The target was the putative oxidoreductase YdbC.

Target sequence: MPALEFTFPGPDGPTINRMGFGAMRVCGPNVWGMPEDPESARPLLRRVVELGVDFIDTADAYGPGTSEQLLAEALHPYPKGLIIATKGGLLRPPDKSWQRDARPEYLQAACEASLERLKVECIDLYQLHAPDESVRFEDSVKALARLREQGKVRMVGLSNVSVAQLEVASEIVPIVSVQNRFNLGDQKHADVLAACHRQGIAFLPWYPLGSGELTKSGAAAAAVAGELGVTPGQVALAWLLHLSPVVVPIPGTSKIAHLEQNLAAAQIQLSDAQMTRLGGVQLG

Starting minibinder: MYDDDKLDEFGMTLAVKVQFHRAMFQGSDEEFIDYLRDSARNYAITPEQAEAARQQMRREIRRRR

Co-folded model of the target and the binder:
């Protein structure tokens, strides 16, 4: 059985349950604005915390602003021990597209707006959402370092970065997490996961339930799910938890039944034989 | 743009989903266009949708030049 907790690096680094929650899906279609039934979103978010989740991932780009607002409406004043991670560096034009803006002055303003929406004086974990090729990467990271020095951010993380970028950023400010795309069917960032594993940095896979059912990885997940009497999605989450103690999945949903299924995946034990059949990077 | 207005498992239309993944991708537009061809199952889109998205992006790049 893999360890079920993760402790962030650094002095006084908090400890969390390794099955987190992603708050992207609480927005409306295209991750834009309020959901059709906003009165159901707040009870869902309260249920997340009731079920023992103490790590929630959001971003100012979700809505934009909507996910952060819903979290504050549902949960503020926040329970002790709840870690809310948010992000800056993407903006949402009126056509609902996703645009990069990782300029230091934008990141400063974005963080201050997130503080206001979340009703906090200090964000627990602030992540650069994506590098912006029009901006020197070091300048974006220095802006996050300044936010930490100002006491507006407790911990700094990265998203959508390479190993080389993680190394550069770590020379500027302590990095405690990396959020990259990773699932059974897409392991392109296995080198980043391996770097996080070696350094004790949290690895937050986004899109963790990807893969079509007819792919080779999907067929293996379905077979293992049948052997265990669980769903293939639960096998995918359990697989992530078994890869390394630093992996913190953040599956998201707008439905309480799916939330409960996702959290139940933490109870699944995969044998060495089952892990071999599922495949993927071996870290330990 | 893209013809598919149906929402996916993320709650996104195809056009918005492609822009979402482009924003997260490290590399040039041309590198993403090539990557998108090989990532149809990773984006939960059909090969036909991936090809349409690739062609639309190539037209947009040419228009900007």
């Amino acid at each position: 059985m893999p360890a079920l907790e993760f402790t962030f690096p650094g002095p006084d680094g908090p400890t969390i349950n390794r099955m987190g929650f992603g708050a992207m899906r609480v927005c409306g279609p295209n991750v834009w604005g309020m959901p059709e039934d906003p009165e159901s979103a707040r009870p869902l978010l309260r249920r997340v915390v009731e079920l023992g989740v103490d790590f929630i991932d959001t971003a100012d780009a979700y809505g934009p602003g909507t996910s952060e607002q819903l979290l504050a409406e549902a949960l503020h004043p926040y329970p002790k021990g709840l870690i809310i991670a948010t992000k800056g560096g993407l903006l949402r034009p009126p056509d609902k597209s996703w645009q990069r803006d990782a300029r230091p002055e934008y990141l400063q303003a974005a963080c201050e707006a997130s503080l206001e929406r979340l009703k906090v004086e200090c964000i627990d974990l602030y992540q650069l959402h994506a590098p912006d090729e029009s901006v020197r990467f070091e300048d974006s990271v220095k802006a996050l370092a300044r936010l930490r020095e100002q006491g507006k951010v407790r911990m700094v993380g990265l998203s959508n970065v390479s190993v080389a970028q993680l190394e550069v950023a770590s020379e500027i400010v302590p990095i405690v997490s990396v959020q990259n795309r990773f699932n059974l069917g897409d392991q392109k960032h296995a080198d980043v996961l391996a770097a996080c594993h070696r350094q004790g940095i949290a690895f937050l896979p986004w899109y963790p339930l990807g893969s079509g059912e007819l792919t080779k990885s999907g067929a293996a997940a379905a077979a293992v799910a049948g052997e265990l009497g669980v769903t293939p999605g639960q096998v995918a989450l359990a697989w992530l938890l078994h890869l390394s103690p630093v992996v913190v999945p953040i599956p998201g949903t707008s439905k309480i039944a799916h939330l409960e299924q996702n959290l139940a995946a933490a109870q699944i034990q995969l044998s060495d034989a089952q892990m071999t059949r599922l495949g993927g990077v071996q870290l330990g | 743009m893209y013809d598919d207005d149906k929402l996916d498992e993320f709650g996104m239309t195809l056009a918005v989903k492609v822009q979402f993944h482009r924003a997260m991708f490290q590399g040039s537009d041309e590198e993403f266009i090539d990557y998108l061809r090989d990532s149809a199952r990773n984006y939960a889109i059909t090969p036909e949708q991936a090809e349409a998205a690739r062609q639309q992006m190539r037209r947009e790049i040419r228009r900007r030049r």

All structures and effects described here were predicted by a model, not measured, and real binding may differ.

## Candidate 1: Arg41Lys

Arg41, in the binder's second helix, rested against the target's Thr215. Replacing it with lysine made no appreciable difference in the prediction, and the starting design was retained. Lys41 found no steady partner, and binder Glu9 lost its hydrogen bond to target Tyr207, which suggested that neither contact contributed much.

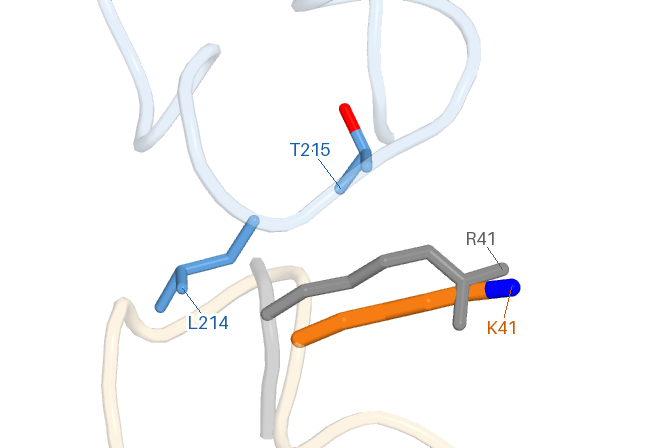
Arg41Lys is shown near target Leu214 and Thr215, with the old side chain in gray, the new one in orange and the target's residues in blue. Here and below, any dashes link polar atoms that lie close in one sampled model; only those that persist from model to model count as bonds in the text.

## Candidate 2: Gln19Ser

In the binder's first helix, Gln19 lay against Ser97 in a target loop. The serine variant was expected to be a stronger binder and became the best design so far. Ser19 kept that contact and added a hydrogen bond to the backbone of target Trp98. The short side chain probably placed its hydroxyl at a distance that the longer glutamine could not easily match.

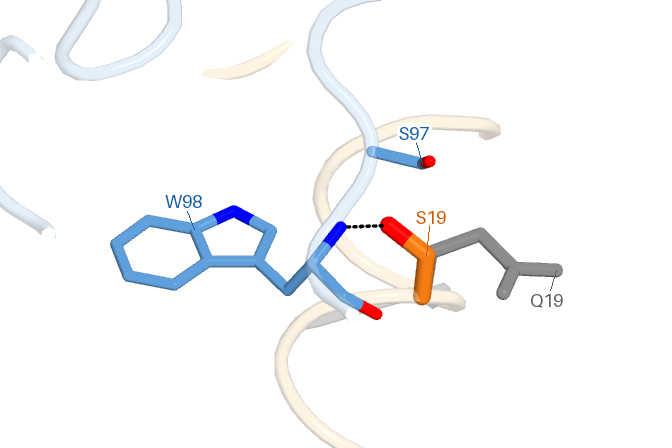
Gln19Ser is shown beside target Ser97 and Trp98.

## Candidate 3: Asn42His/Ala44Gly

Asn42, in the binder's second helix, hydrogen-bonded through its backbone to target Arg181, while Ala44 in the following loop grazed target Tyr207 and Ser211. The pair of replacements came out ahead in the prediction and was carried forward.

His42 formed a hydrogen bond to the backbone of target Gly185 and lay against Asp186, and Gly44 skimmed target Ser211 and Glu213. Elsewhere, binder Tyr35 gained a hydrogen bond to target Arg181, the backbone of binder Phe25 bonded to target Arg100, and binder Gln26 met target Pro131. The histidine ring may have suited this polar loop, or glycine may have let the chain settle differently, but their effects were not separated.

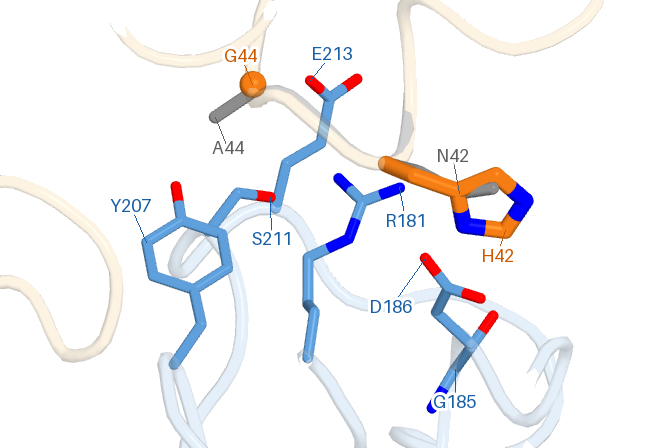
Asn42His/Ala44Gly is shown with target Arg181, Gly185, Asp186, Tyr207, Ser211 and Glu213.

## Candidate 4: Tyr2Phe

Tyr2, near the binder's amino terminus, had no lasting contact with the target. Removing its hydroxyl was computed to be neutral, so tyrosine stayed. Phe2 was equally unengaged, as would be expected of a position outside the interface.

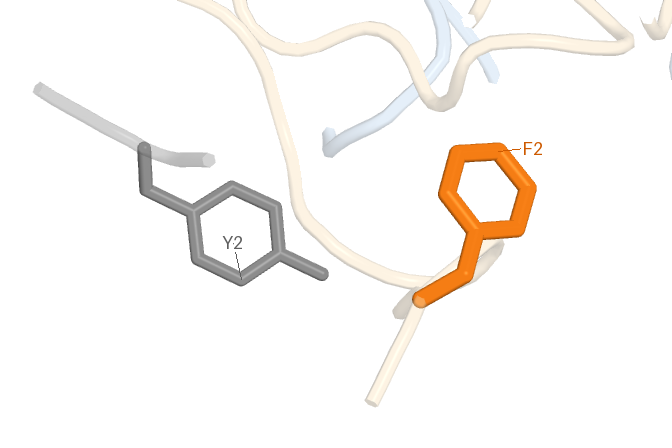
Tyr2Phe is shown with the old binder laid onto the new pose and no target residue close enough to draw.

## Candidate 5: Lys6Tyr/Asp8Gln

Neither Lys6 nor Asp8, both in the binder's opening loop, touched the target consistently. The double replacement performed about as well in silico as the best design so far and was not adopted.

Tyr6 nevertheless packed against target Leu209 and hydrogen-bonded to Gln261 and Asn262, while Gln8 brushed target Arg25. Binder Asp3 bonded to target His258, and binder Asp5 formed a salt bridge with target Arg25 and a hydrogen bond to Thr253. However, binder Gln26 and Tyr35 lost their contacts with target Pro131 and Arg181. Those losses, or the cost of ordering a flexible loop, may have offset the gains.

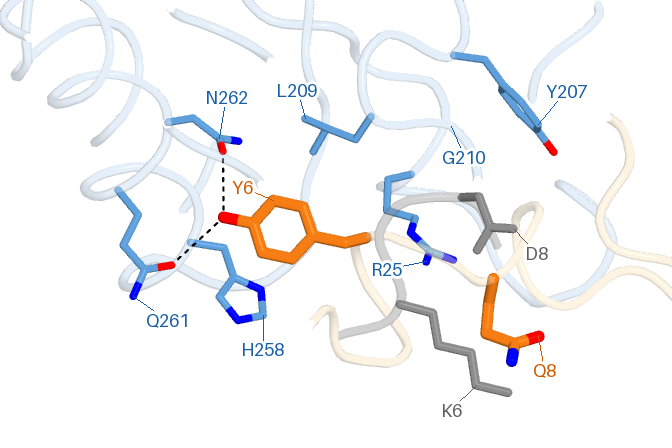
Lys6Tyr/Asp8Gln is shown among target residues including Arg25, Leu209, His258, Gln261 and Asn262.

## Candidate 6: Arg22Glu

Arg22, in the binder's first helix, sat close to another positive charge, target Arg100. Reversing the binder's charge was expected to reduce affinity, and arginine was kept.

Glu22 made only glancing contact with Arg100 and formed no salt bridge. Binder Met12 and His21 gained contacts with target Met24 and Arg181, respectively, but binder His42 left target Gly185 and Asp186, and binder Tyr35 left target Lys188. This wider rearrangement may have cost more than the relief of repulsion returned.

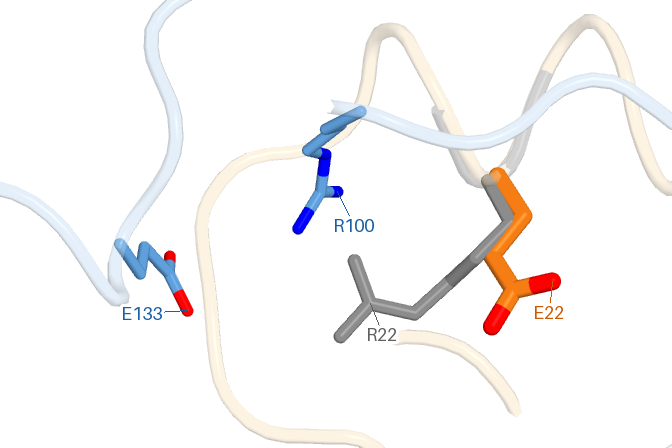
Arg22Glu is shown near target Arg100 and Glu133.

## Candidate 7: Phe10Ile/Ser19Thr

Phe10, in the binder's opening loop, packed against target Met24, Arg25 and Tyr207, while binder Ser19 touched target Ser97 and bonded to the Trp98 backbone. With both replaced, the candidate fell far behind in the prediction and was set aside.

It could not be placed reliably on the target, so no new contacts could be assigned. Isoleucine may have lacked the reach of the aromatic ring, or threonine's extra methyl may have crowded the target loop. Either or both could have been responsible.

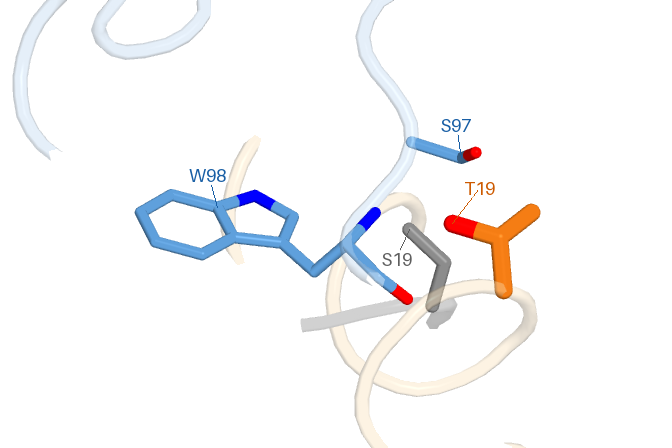
Ser19Thr is shown beside target Ser97 and Trp98, with the variant laid onto the earlier design's pose.

## Candidate 8: Leu7Ile/Phe25Tyr

Of these two binder loop residues, Leu7 had no steady partner and Phe25 hydrogen-bonded through its backbone to target Arg100. Predicted affinity was essentially unchanged, and neither replacement was kept. Ile7 remained free and Tyr25 preserved the hydrogen bond, presumably because a main-chain contact was indifferent to an added ring hydroxyl.

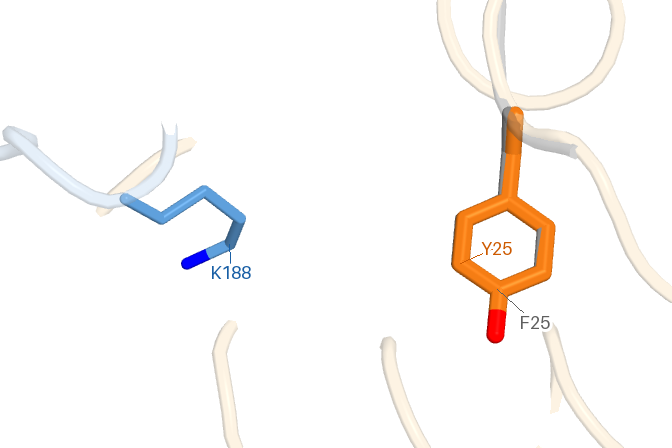
Phe25Tyr is shown with target Lys188.

## Candidate 9: Asp8Ile/Ser19Leu

Binder Asp8 made no persistent contact from its loop, whereas Ser19 in the first helix engaged target Ser97 and the Trp98 backbone. Making both positions hydrophobic was computed to be strongly unfavorable, and the candidate was dropped. No dependable binding arrangement emerged. Leucine, bulkier than serine and lacking its hydroxyl, seemed the likelier cause, although this pair alone could not establish that.

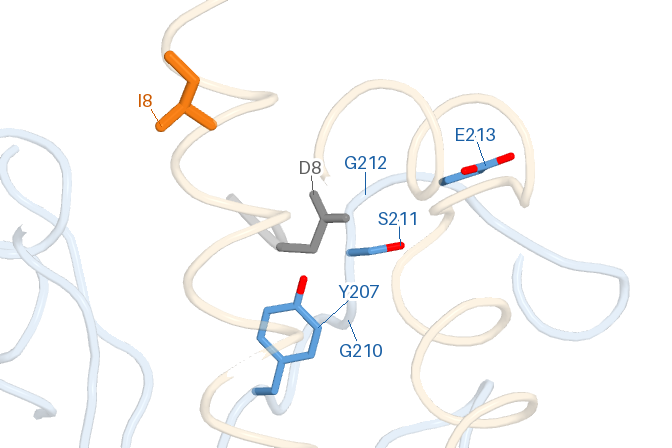
Asp8Ile is shown near target Tyr207 and Gly210 through Glu213, with the variant laid onto the earlier design's pose.

## Candidate 10: Leu7Phe/Phe10Val

In the binder's opening loop, Leu7 was unengaged and Phe10 covered target Met24, Arg25 and Tyr207. The two replacements came out level with the best design so far in the prediction and were not carried forward.

Val10 had no steady contact, but Phe7 now lay against target Met24 and Tyr207. One ring apparently stood in for the other, suggesting that this patch accepted an aromatic group from either position. Binder Ala23 and His42 also gained contacts with target Leu90 and Arg181, respectively, while binder Tyr35 lost target Arg181 and Lys188.

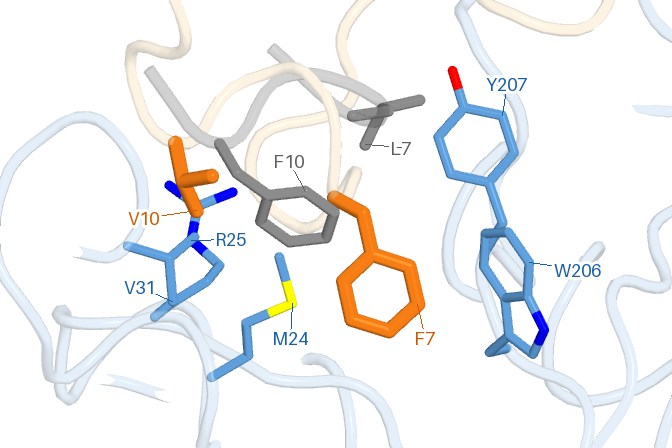
Leu7Phe/Phe10Val is shown with target Met24, Arg25, Val31, Trp206 and Tyr207, the old binder laid onto the new pose.

## Candidate 11: Phe20Leu/Tyr43Leu

Phe20, in the binder's first helix, contacted target Met24, Trp98 and Trp206, and Tyr43 in its second helix leaned on target Arg181. With leucine at both positions, the candidate outperformed in silico and became the best design so far.

Leu20 retained only Trp98, and Leu43 lightly touched target Arg181 and Tyr207. Binder Met12 regained contact with target Asn30, while binder Met24 and Tyr35 lost target Leu90 and Lys188. These sparser contacts did not explain the gain. Smaller side chains may have let the helices seat more comfortably, but neither replacement could be credited alone.

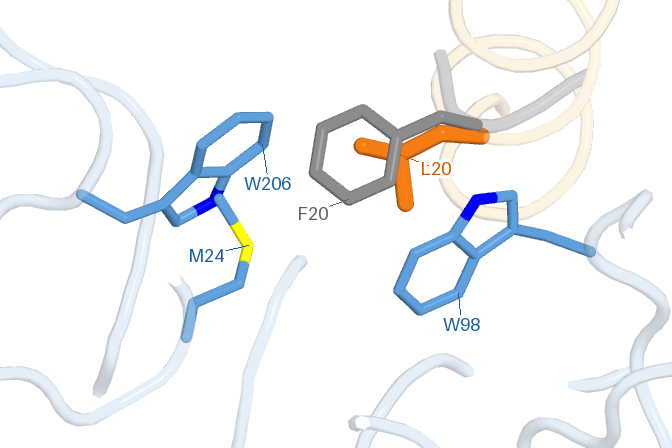
Phe20Leu is shown with target Met24, Trp98 and Trp206.

## Candidate 12: Ser19Leu

Binder Ser19, which touched target Ser97 and bonded to the Trp98 backbone, was now replaced by leucine with no accompanying change. The result was expected to be a much weaker binder, so serine remained.

Leu19 still met Ser97, but the hydrogen bond disappeared and binder Val16 lost target Lys96. New contacts from binder His21, Met24 and Leu43 did not compensate. Since glutamine had also been less favorable than serine, the site appeared to reward both small size and a well-placed hydroxyl.

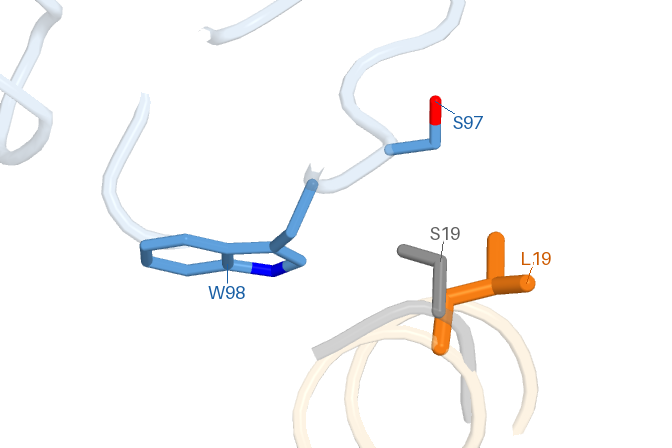
Ser19Leu is shown beside target Ser97 and Trp98.

## Candidate 13: Phe10Arg/Leu43Arg

Binder Phe10 now rested on target Tyr207, and Leu43 in the second helix grazed target Arg181 and Tyr207. The double arginine variant underperformed in silico and was discarded.

Arg10 kept the Tyr207 contact but approached target Arg25. Arg43 formed a salt bridge with target Asp186, yet also lay against Arg181 and near Lys188. Repulsion between positive charges at one or both sites plausibly outweighed the new bridge.

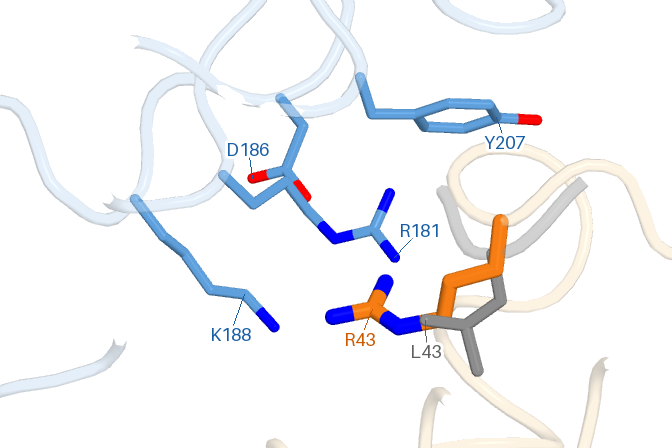
Leu43Arg is shown among target Arg181, Asp186, Lys188 and Tyr207.

## Candidate 14: His42Tyr

From the binder's second helix, His42 bonded to the backbone of target Gly185 and touched Asp186. Tyrosine was expected neither to enhance nor to reduce affinity, and histidine was retained. Tyr42 lay across target Gly185, Asp186 and Lys188, with its backbone bonded to Arg181. These contacts probably made up for the lost hydrogen bond to Gly185.

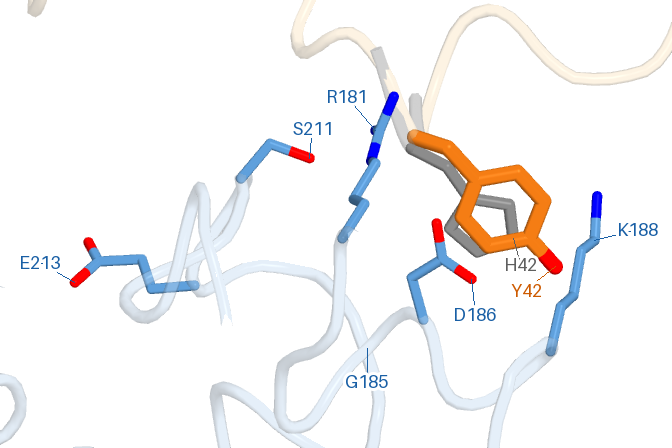
His42Tyr is shown with target residues including Arg181, Gly185, Asp186 and Lys188.

## Candidate 15: Ala23Gly

Ala23, in the binder's first helix, sat against target Trp98. Removing its methyl group was computed to be highly unfavorable, and alanine stayed. The variant had no reliable placement from which to read contacts. Glycine probably both removed a snug hydrophobic contact and destabilized the helix that presented the neighboring interface residues.

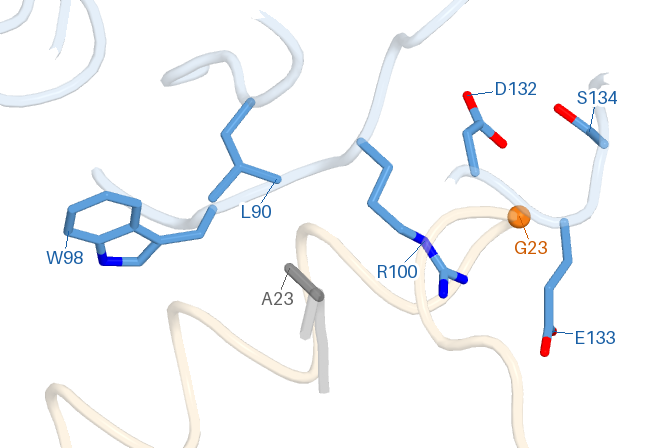
Ala23Gly is shown near target residues including Leu90, Trp98 and Arg100, with the variant laid onto the earlier design's pose.

## Candidate 16: Glu9Phe

Glu9, in the binder's opening loop, hydrogen-bonded through its backbone to target Arg25. Phenylalanine left the prediction about where it had been and was not adopted. Phe9 kept that bond and added packing against target Tyr207, which suggested that the main chain mattered more here than the side chain.

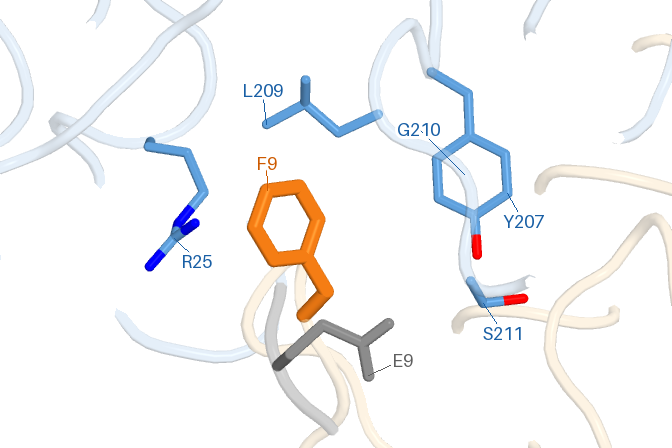
Glu9Phe is shown with target Arg25, Tyr207, Leu209, Gly210 and Ser211.

## What the predictions favored

The best design overall carried Gln19Ser/Phe20Leu/Asn42His/Tyr43Leu/Ala44Gly and was expected to be a much stronger binder than the starting design.

Final sequence: MYDDDKLDEFGMTLAVKVSLHRAMFQGSDEEFIDYLRDSARHLGITPEQAEAARQQMRREIRRRR

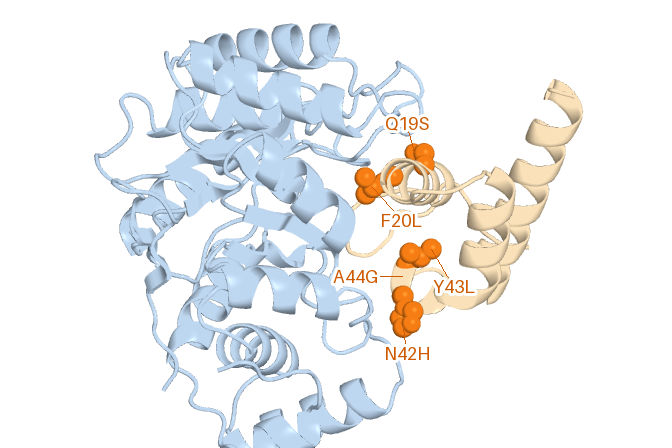
The whole final complex is shown with the target in pale blue, the binder in pale orange and the side chains that differ from the start as orange spheres.

The clearest predicted preferences lay where the binder's first helix met target Ser97 and Trp98: serine at position 19 for a hydrogen bond to the target backbone, and alanine at 23 for close packing. Leucines at 20 and 43 were favored as a pair over aromatic residues. Binder His21 and Met24 covered target Trp206, and binder Gln26 bonded to target Asn160 and Gln165, although these positions were never varied.

In the opening loop, binder residues 11 to 13, also unvaried, held target Asn30, and the predictions appeared to favor a ring against target Tyr207, supplied from position 10 or 7. In the second helix, histidine and tyrosine served about equally at position 42, both in the presence of Gly44.

The predictions argued against leucine at 19, glycine at 23, glutamate at 22 and paired arginines at 10 and 43, near the target's own positive charges. Extra contacts from the binder's first nine residues brought no computed advantage.